The target was a GatB/YqeY domain-containing protein from Leptospira, possibly just one domain of it: MSVSQRQLKLIKEAAELLVMEHRLTSEEAVLVISTAIKKELSIRNTNFEKLETGSKIERTSFTRNVVKSVQDALEANPYWRSHNLDKSIDNFYRVLHKHWD

The starting binder was an antibody Fv: VH: EVQLVQSGAEVKKPGSSVKVSCKASGGSFDFVPISWVRQAPGQGLEWMGGIMPFSGRTNYAQKFQGRVTITADESTSTAYMELSSLRSEDTAVYYCARAKFGKGNFYIWGQGTLVTVSS VL: NFMLTQPHSVSESPGKTVTISCTRSSGSIGSDYVYWYQQRPGSAPTTVIYRNNKRPSGVPDRFSGSIDSSSNSASLTISGLKTEDEADYYCQSFDNSLLVEVFGGGTKLTVL

Predicted starting complex, target first:
């Protein structure tokens, strides 16, 4: 599986969780997650390949910041989020972090 | 920074409709909510409804259900609010407002549009 | 949906402290975030508190927000009052069951 395919798989799995736990459509969830990932890659001037071969500390930090961006999007859009945001964000972090395993 | 610029003041007769525009400049509103809030003279803020421009999904206050239509055109970064069957009590300043990530809804406001309904 | 009740008006002297209450009629005040907006005459509202107790950049630290579960209310506190603080103040929250936004009735602050 290519790096592009692994990145797409991550986005799809994370989007499925947001759709299941919140009021987003699949297209909305993919947009939010892919935008958060793209932003964080740009800030760090890195890519998925470098993260996969890099330190665990860097991958954990990347994951935390992506989760924060998704949390910020859900906080800005009350029509998307459920009232159980804290639990949902913890679940979302676990899904994203597991990807590096 | 994103700014919201609304269309100009309007004078309308009872029974007619009005459509107010709200254009984002310096950015877009692809997937943040755009909301419409009105304020009658000497009165408080009243939420009318909102739209998520990416999906086109809307929510309306019960009071306006059936009279208000909120739309968005992503290609022009413009949202619209149309209010039909106008009455004199619909005289108000109509604001659009935009969410900002991490800050919540109603963070960025347009300048307001005065709509006067008089016979 | 729930209502947010604010005092109609409050007044206080420059240099003093004022607290504006925002009481939720049904369900818990903690069910969603509370926001506070300042509106000067002839101007659009601006955010002075977001997510219960946070200040936007440029808002003085004499503005603070708090939540009180026991009275089911939020409060905006302005210390060291200045004449420029004379404005209308609105609290706002979201009804997550009905998917609607709720504004408080507004409070006119007079600085004498």
């Amino acid at each position: 599986m290519s790096v592009s395919q692994r990145q797409l798989k991550l986005i799809k799995e994370a989007a499925e969780l947001l759709v299941m736990e919140h009021r987003l459509t699949s297209e909305e969830a993919v947009l939010v997650i892919s935008t958060a990932i793209k932003k964080e890659l740009s800030i760090r001037n890195t890519n998925f390949e470098k993260l996969e071969t890099g330190s665990k500390i860097e991958r954990t930090s990347f994951t935390r910041n992506v989760v924060k961006s998704v949390q910020d999007a859900l906080e800005a859009n009350p029509y998307w989020r459920s009232h159980n945001l804290d639990k949902s964000i913890d679940n979302f972090y676990r899904v994203l972090h597991k990807h590096w395993d | 920074e994103v700014q919201l610029v609304q269309s100009g003041a309007e004078v309308k007769k009872p029974g007619s409709s009005v459509k107010v525009s709200c254009k984002a400049s310096g950015g877009s509103f692809d997937f943040v909510p755009i909301s419409w809030v009105r304020q009658a003279p000497g009165q408080g803020l009243e939420w009318m409804g909102g739209i998520m421009p990416f999906s086109g999904r809307t929510n309306y206050a019960q009071k306006f259900q059936g009279r208000v239509t909120i739309t968005a055109d992503e290609s022009t970064s413009t949202a619209y609010m149309e209010l039909s069957s106008l009455r004199s009590e619909d005289t108000a300043v109509y604001y659009c407002a935009r969410a900002k990530f991490g800050k919540g809804n109603f963070y960025i406001w347009g300048q307001g549009t005065l709509v006067t309904v008089s016979s | 949906n729930f209502m947010l009740t604010q005092p109609h008006s409050v007044s206080e002297s420059p240099g003093k402290t004022v607290t504006i209450s925002c009481t939720r009629s049904s369900g818990s005040i903690g069910s969603d975030y509370v926001y506070w907006y300042q509106q000067r005459p002839g101007s659009a509202p601006t955010t002075v508190i977001y997510r219960n107790n946070k200040r936007p950049s440029g808002v003085p630290d004499r503005f603070s927000g708090s939540i009180d579960s026991s009275s089911n209310s939020a409060s905006l506190t302005i210390s060291g009052l200045k004449t420029e603080d004379e404005a209308d103040y609105y609290c706002q929250s979201f009804d997550n069951s009905l998917l609607v936004e709720v504004f408080g009735g507004g409070t006119k602050l007079t600085v004498l």

The site combined helical surfaces around E28–T35 and D72–A76 with loops at R23–T25 and N77–R81. Target residues carry no prefix here, while H: and L: mark the binder's heavy and light chains, each numbered sequentially. All structures and binding outcomes were computational predictions, and none was measured.

## Step 1: H:F31I + L:L99Y

H:F31 in CDR-H1 lay against L31, T35 and W80, and L:L99 in CDR-L3 against R23. The variant ranked far worse than the start and could not be placed reliably on the target. Isoleucine may have filled the hydrophobic patch poorly, though either replacement could have been responsible.

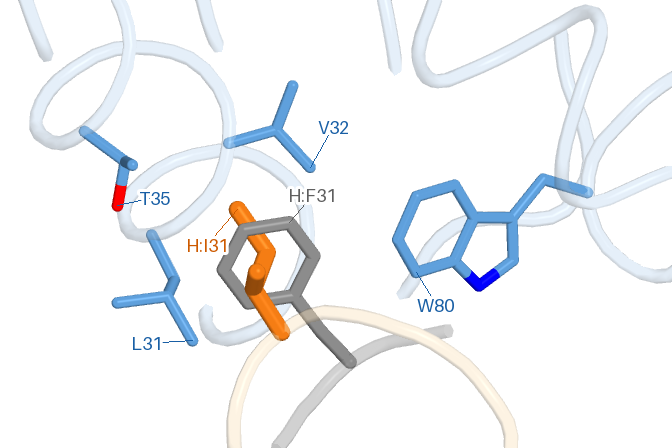
H:F31I beside L31, V32, T35 and W80, with the old side chain gray, the new one orange and target residues blue. Throughout, dashed lines are the polar contacts of just the one model drawn; the text follows the consensus of the predictions, so the two can differ.

## Step 2: H:F101H + H:N105I

In CDR-H3, H:F101 rested on D72 and A73, while H:N105 grazed A76 and Y79. Predicted affinity was lower. Histidine found no stable partner, isoleucine met D72, E75 and A76, and H:G102 lost its backbone hydrogen bond to D72. The new contacts perhaps came at the cost of the loop's fit.

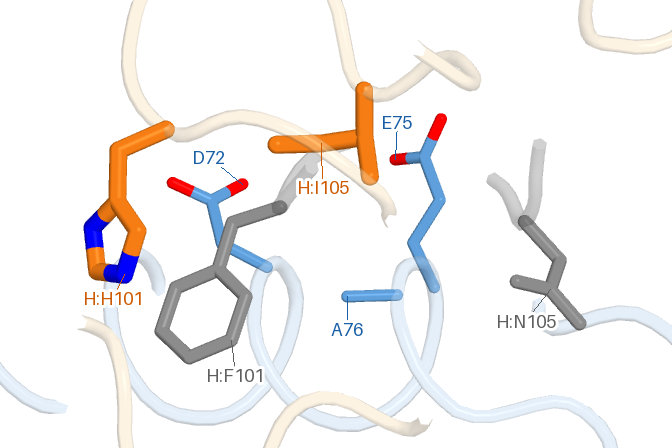
H:N105I and H:F101H near D72, E75 and A76, with the old binder overlaid on the new pose.

## Step 3: H:R57L + H:A99M

H:R57 in CDR-H2 formed a salt bridge with E28 and a hydrogen bond to the R23 backbone; H:A99 in CDR-H3 touched A76. By the model, this variant was far less likely to bind, and no dependable pose emerged. Leucine cannot make arginine's polar bonds, and methionine may have crowded A76.

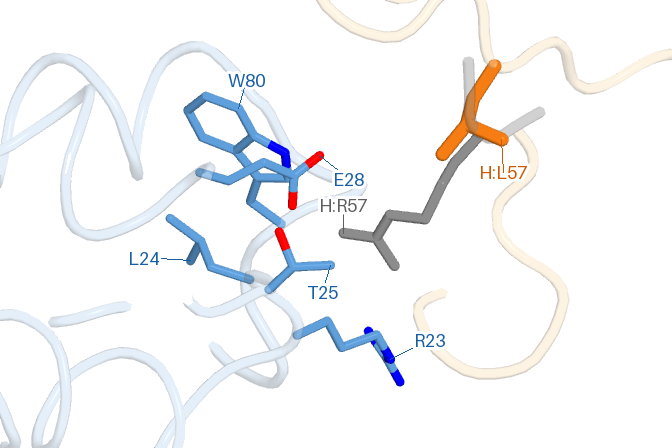
H:R57L near R23, T25 and E28.

## Step 4: H:F54E + H:N105G

H:F54 in CDR-H2 lay across E27, E28 and L31, and H:N105 only brushed A76 and Y79. The pair outperformed the start in silico and became the best design so far.

Glutamate kept only the L31 contact, glycine made no lasting contact, and H:F31 gained a backbone hydrogen bond to N77. An acid is an unexpected fit near E27 and E28, so the benefit may have come from smaller side chains letting the loops settle.

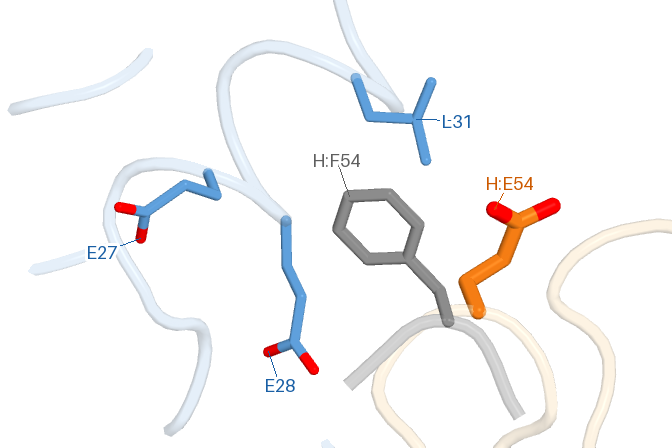
H:F54E beside E27, E28 and L31.

## Step 5: L:N96D

L:N96 in CDR-L3 made a backbone hydrogen bond to R23. With aspartate, predicted affinity was higher, and the replacement was kept. That bond survived, another formed to H83, and L:Y33 engaged E75. A negative charge plausibly suited the neighborhood of R23, R81 and H83.

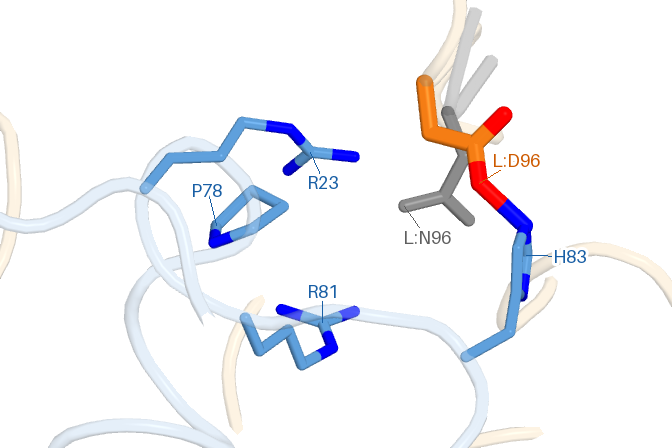
L:N96D among R23, P78, R81 and H83.

## Step 6: L:S31Q + L:D32Y

In CDR-L1, L:S31 had no consistent partner, while L:D32 formed a salt bridge with R81. The result was far inferior by the score. Glutamine skimmed H83, tyrosine leaned on R81 without pairing its charge, and the backbone bonds from H:G102 and L:D96 disappeared. Losing the salt bridge probably contributed.

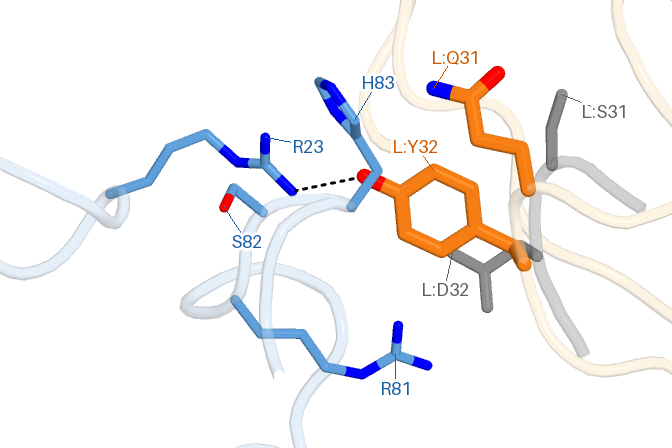
L:D32Y and L:S31Q near R23, R81, S82 and H83.

## Step 7: L:D96P

L:D96 was hydrogen-bonded to H83 and, through the backbone, to R23. Proline ranked worse. It barely reached R23 and made neither bond, a likely consequence of having no backbone NH and no polar side chain.

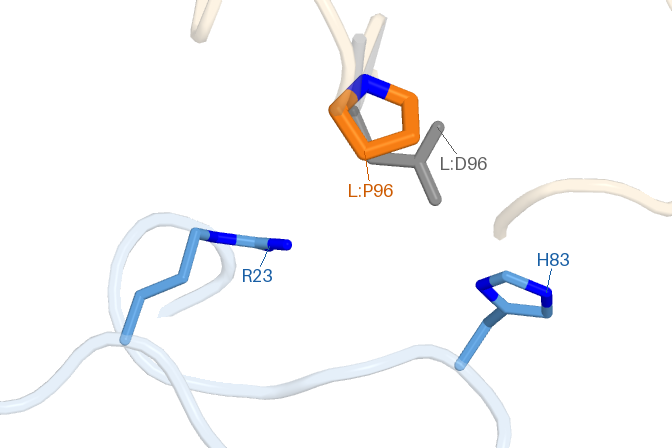
L:D96P beside R23 and H83.

## Step 8: H:G102Y + L:L99E

H:G102 in CDR-H3 bonded backbone to backbone with D72, and L:L99 rested on R23. This pair underperformed badly in silico. Tyrosine reached T35, S69, D72 and A73, and glutamate formed a salt bridge with R23. However, the pose shifted, pulling H:F31 off V32, T35 and N77 and bringing H:E54 near the like-charged E27. Bulk in place of glycine may have forced that move.

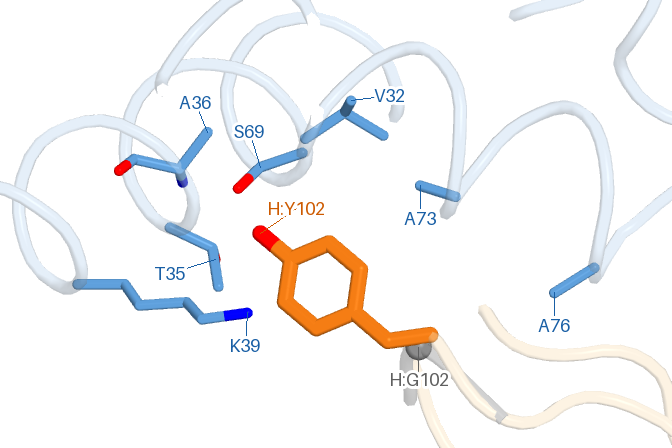
H:G102Y near T35, S69 and A73, with the old binder overlaid on the new pose.

## Step 9: H:M52T + H:F101S

H:M52 in CDR-H2 now lay against Y79 and W80, and H:F101 against S69, D72 and A73. The variant was superior by the score, and both replacements were carried forward.

Threonine kept the W80 contact and hydrogen-bonded to N77, while serine only grazed the helix. Framework residue H:W47 met Y79, though H:E54 eased off L31 and H:R57 off T25. A closer fit around N77–W80 is a reasonable explanation, but neither replacement was tested alone.

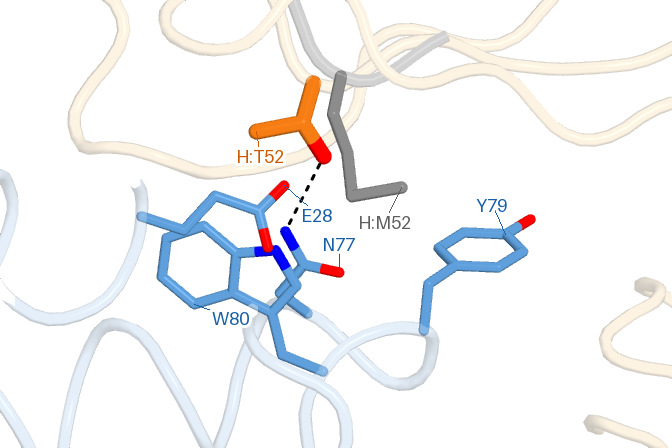
H:M52T among E28, N77, Y79 and W80.

## Step 10: H:F31Y + L:E101M

H:F31 nestled among L31, V32, T35 and W80 with a backbone bond to N77, and L:E101 in CDR-L3 hydrogen-bonded to Y79. Predicted affinity was much lower. Tyrosine gained A73 but lost L31 and N77, while methionine touched P78 and Y79 without the hydrogen bond. A hydroxyl in a greasy patch and the lost polar bonds were both plausible costs.

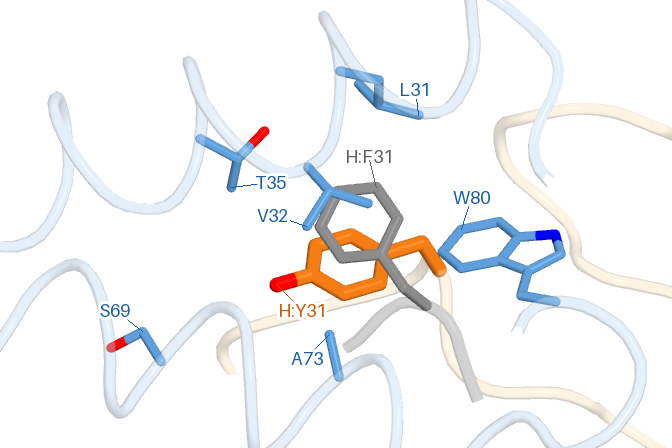
H:F31Y among L31, V32, T35, A73 and W80.

## Step 11: L:D32N + L:F94Y

L:D32 paired with R81, and L:F94 in CDR-L3 covered P78 and Y79. The design ranked far worse. Tyrosine added a hydrogen bond to the P78 backbone, but asparagine scarcely reached R81, and L:Y33 let go of E75. Because asparagine nearly matches aspartate in shape, the missing charge was a likely factor.

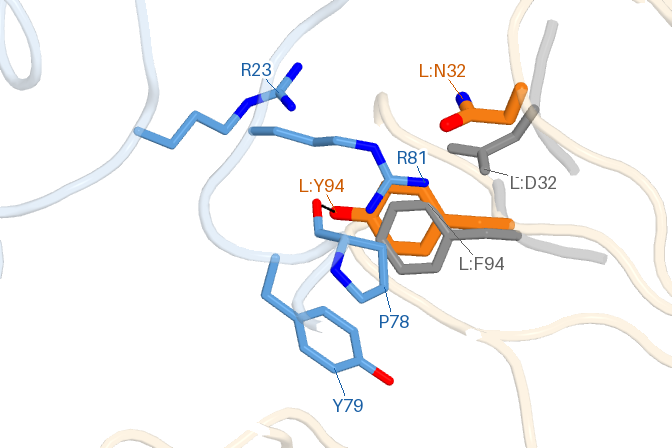
L:F94Y and L:D32N near P78, Y79 and R81.

## Step 12: H:S101N + L:L99Q

H:S101 lightly touched D72, A73 and A76, and L:L99 lay along R23. The model judged this variant less likely to bind. Asparagine settled against D72 and glutamine against R23 and Y79, while L:D96 traded its backbone bond to R23 for a salt bridge. These contacts did not clearly explain the loss.

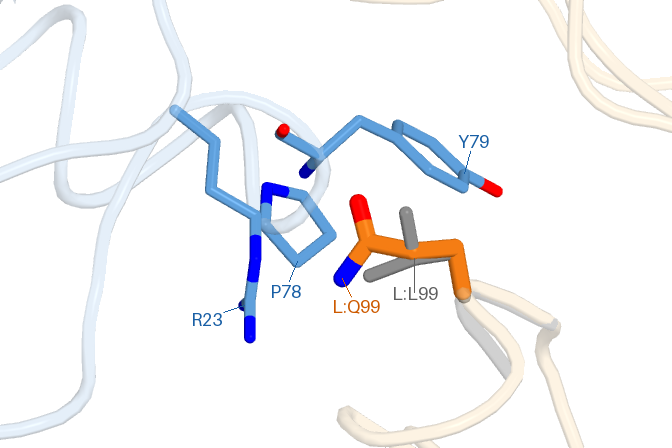
L:L99Q beside R23, P78 and Y79.

## Step 13: L:F94L

The ring of L:F94 sat on P78 and Y79. Leucine underperformed in silico, although it touched the same residues. A flat phenyl ring probably matched the proline and tyrosine rings more closely than a branched chain did.

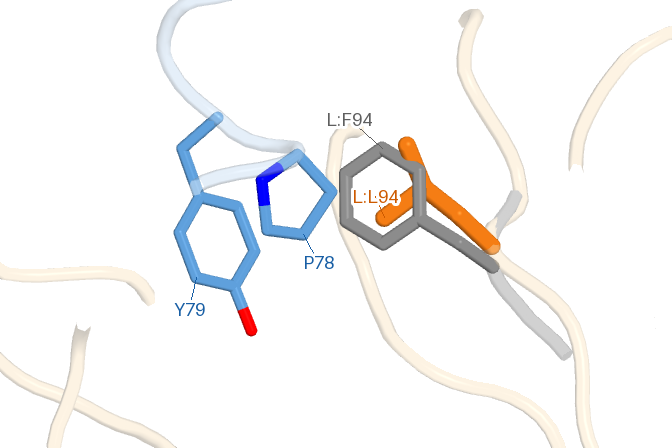
L:F94L beside P78 and Y79.

## Step 14: H:E54L + L:D32E

H:E54 made only glancing contact with L31, and L:D32 held its salt bridge to R81. The pair was inferior by the score. Both interactions persisted, but L:Y33 stopped pressing on E75 and L:D96 lost its backbone bond to R23. The longer acid may have nudged the light chain out of position.

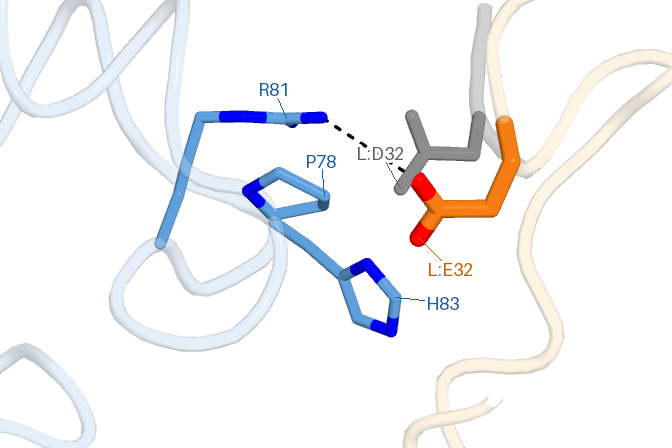
L:D32E near P78, R81 and H83.

## Step 15: L:F94W

L:F94 still covered P78 and Y79. With tryptophan, predicted affinity was lower. The larger ring kept those partners, and neighbors gained bonds to H83 and R23, but L:D32 lost its salt bridge to R81 and L:Y33 lost E75. The extra bulk seemingly disturbed CDR-L1.

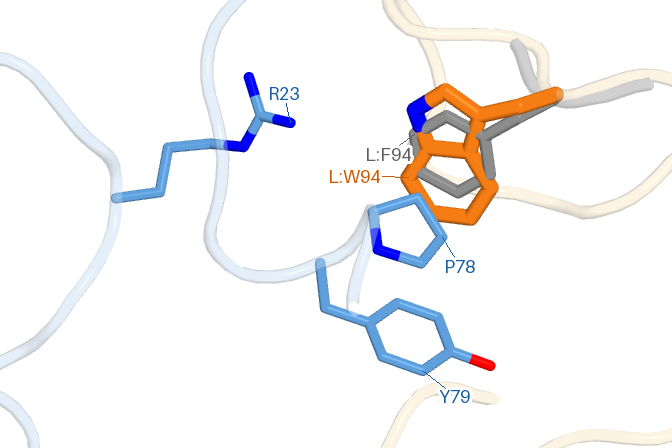
L:F94W near R23, P78 and Y79.

## Step 16: H:K100R

H:K100 in CDR-H3 hardly touched A76. The variant ranked about the same and was not kept. Arginine stayed equally peripheral, so exchanging these positive side chains probably changed little.

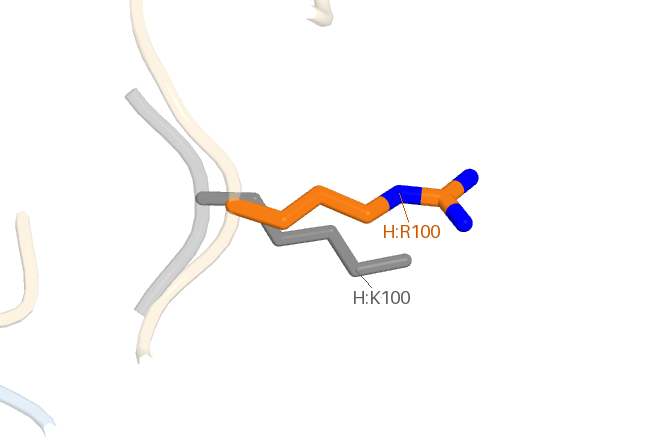
H:K100R, with no target residue close enough to draw.

## What this target wants

The best design overall came from step 9 and carried H:M52T + H:F54E + H:F101S + H:N105G + L:N96D. It ranked far better than the start, with a confidently predicted interface.

Its sequence was: VH: EVQLVQSGAEVKKPGSSVKVSCKASGGSFDFVPISWVRQAPGQGLEWMGGITPESGRTNYAQKFQGRVTITADESTSTAYMELSSLRSEDTAVYYCARAKSGKGGFYIWGQGTLVTVSS VL: NFMLTQPHSVSESPGKTVTISCTRSSGSIGSDYVYWYQQRPGSAPTTVIYRNNKRPSGVPDRFSGSIDSSSNSASLTISGLKTEDEADYYCQSFDDSLLVEVFGGGTKLTVL

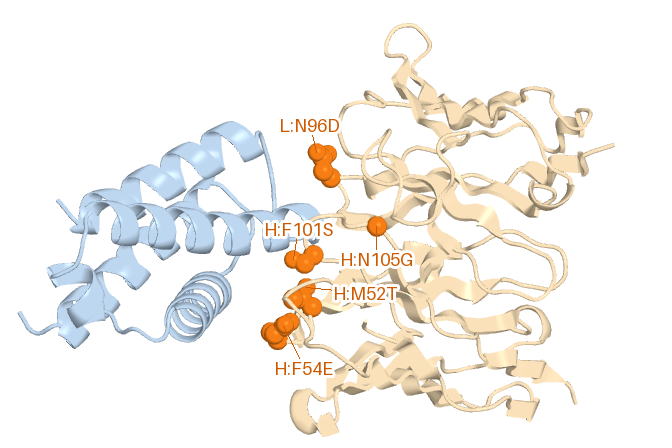
The final complex, with the target pale blue, the binder pale orange and side chains that differ from the start as orange spheres.

The predictions favor phenylalanine at H:31 against L31, V32, T35 and W80, and at L:94 against P78 and Y79. Around these rings they favor matched polar partners: aspartate at L:32 for R81, aspartate at L:96 near R23, glutamate at L:101 for Y79 and arginine at H:57 for E28. Leucine at L:99 rests on R23, and no design that replaced it improved. Of these preferences, only those at L:94 and L:96 were isolated by single replacements.

In the heavy-chain loops, the predictions lean toward small residues: threonine at H:52 to bond with N77, alanine at H:99, serine at H:101, and glycine at H:102 and H:105. They argue against adding bulk to CDR-H3, removing the charge opposite R81, or gaining new contacts at the expense of established backbone hydrogen bonds.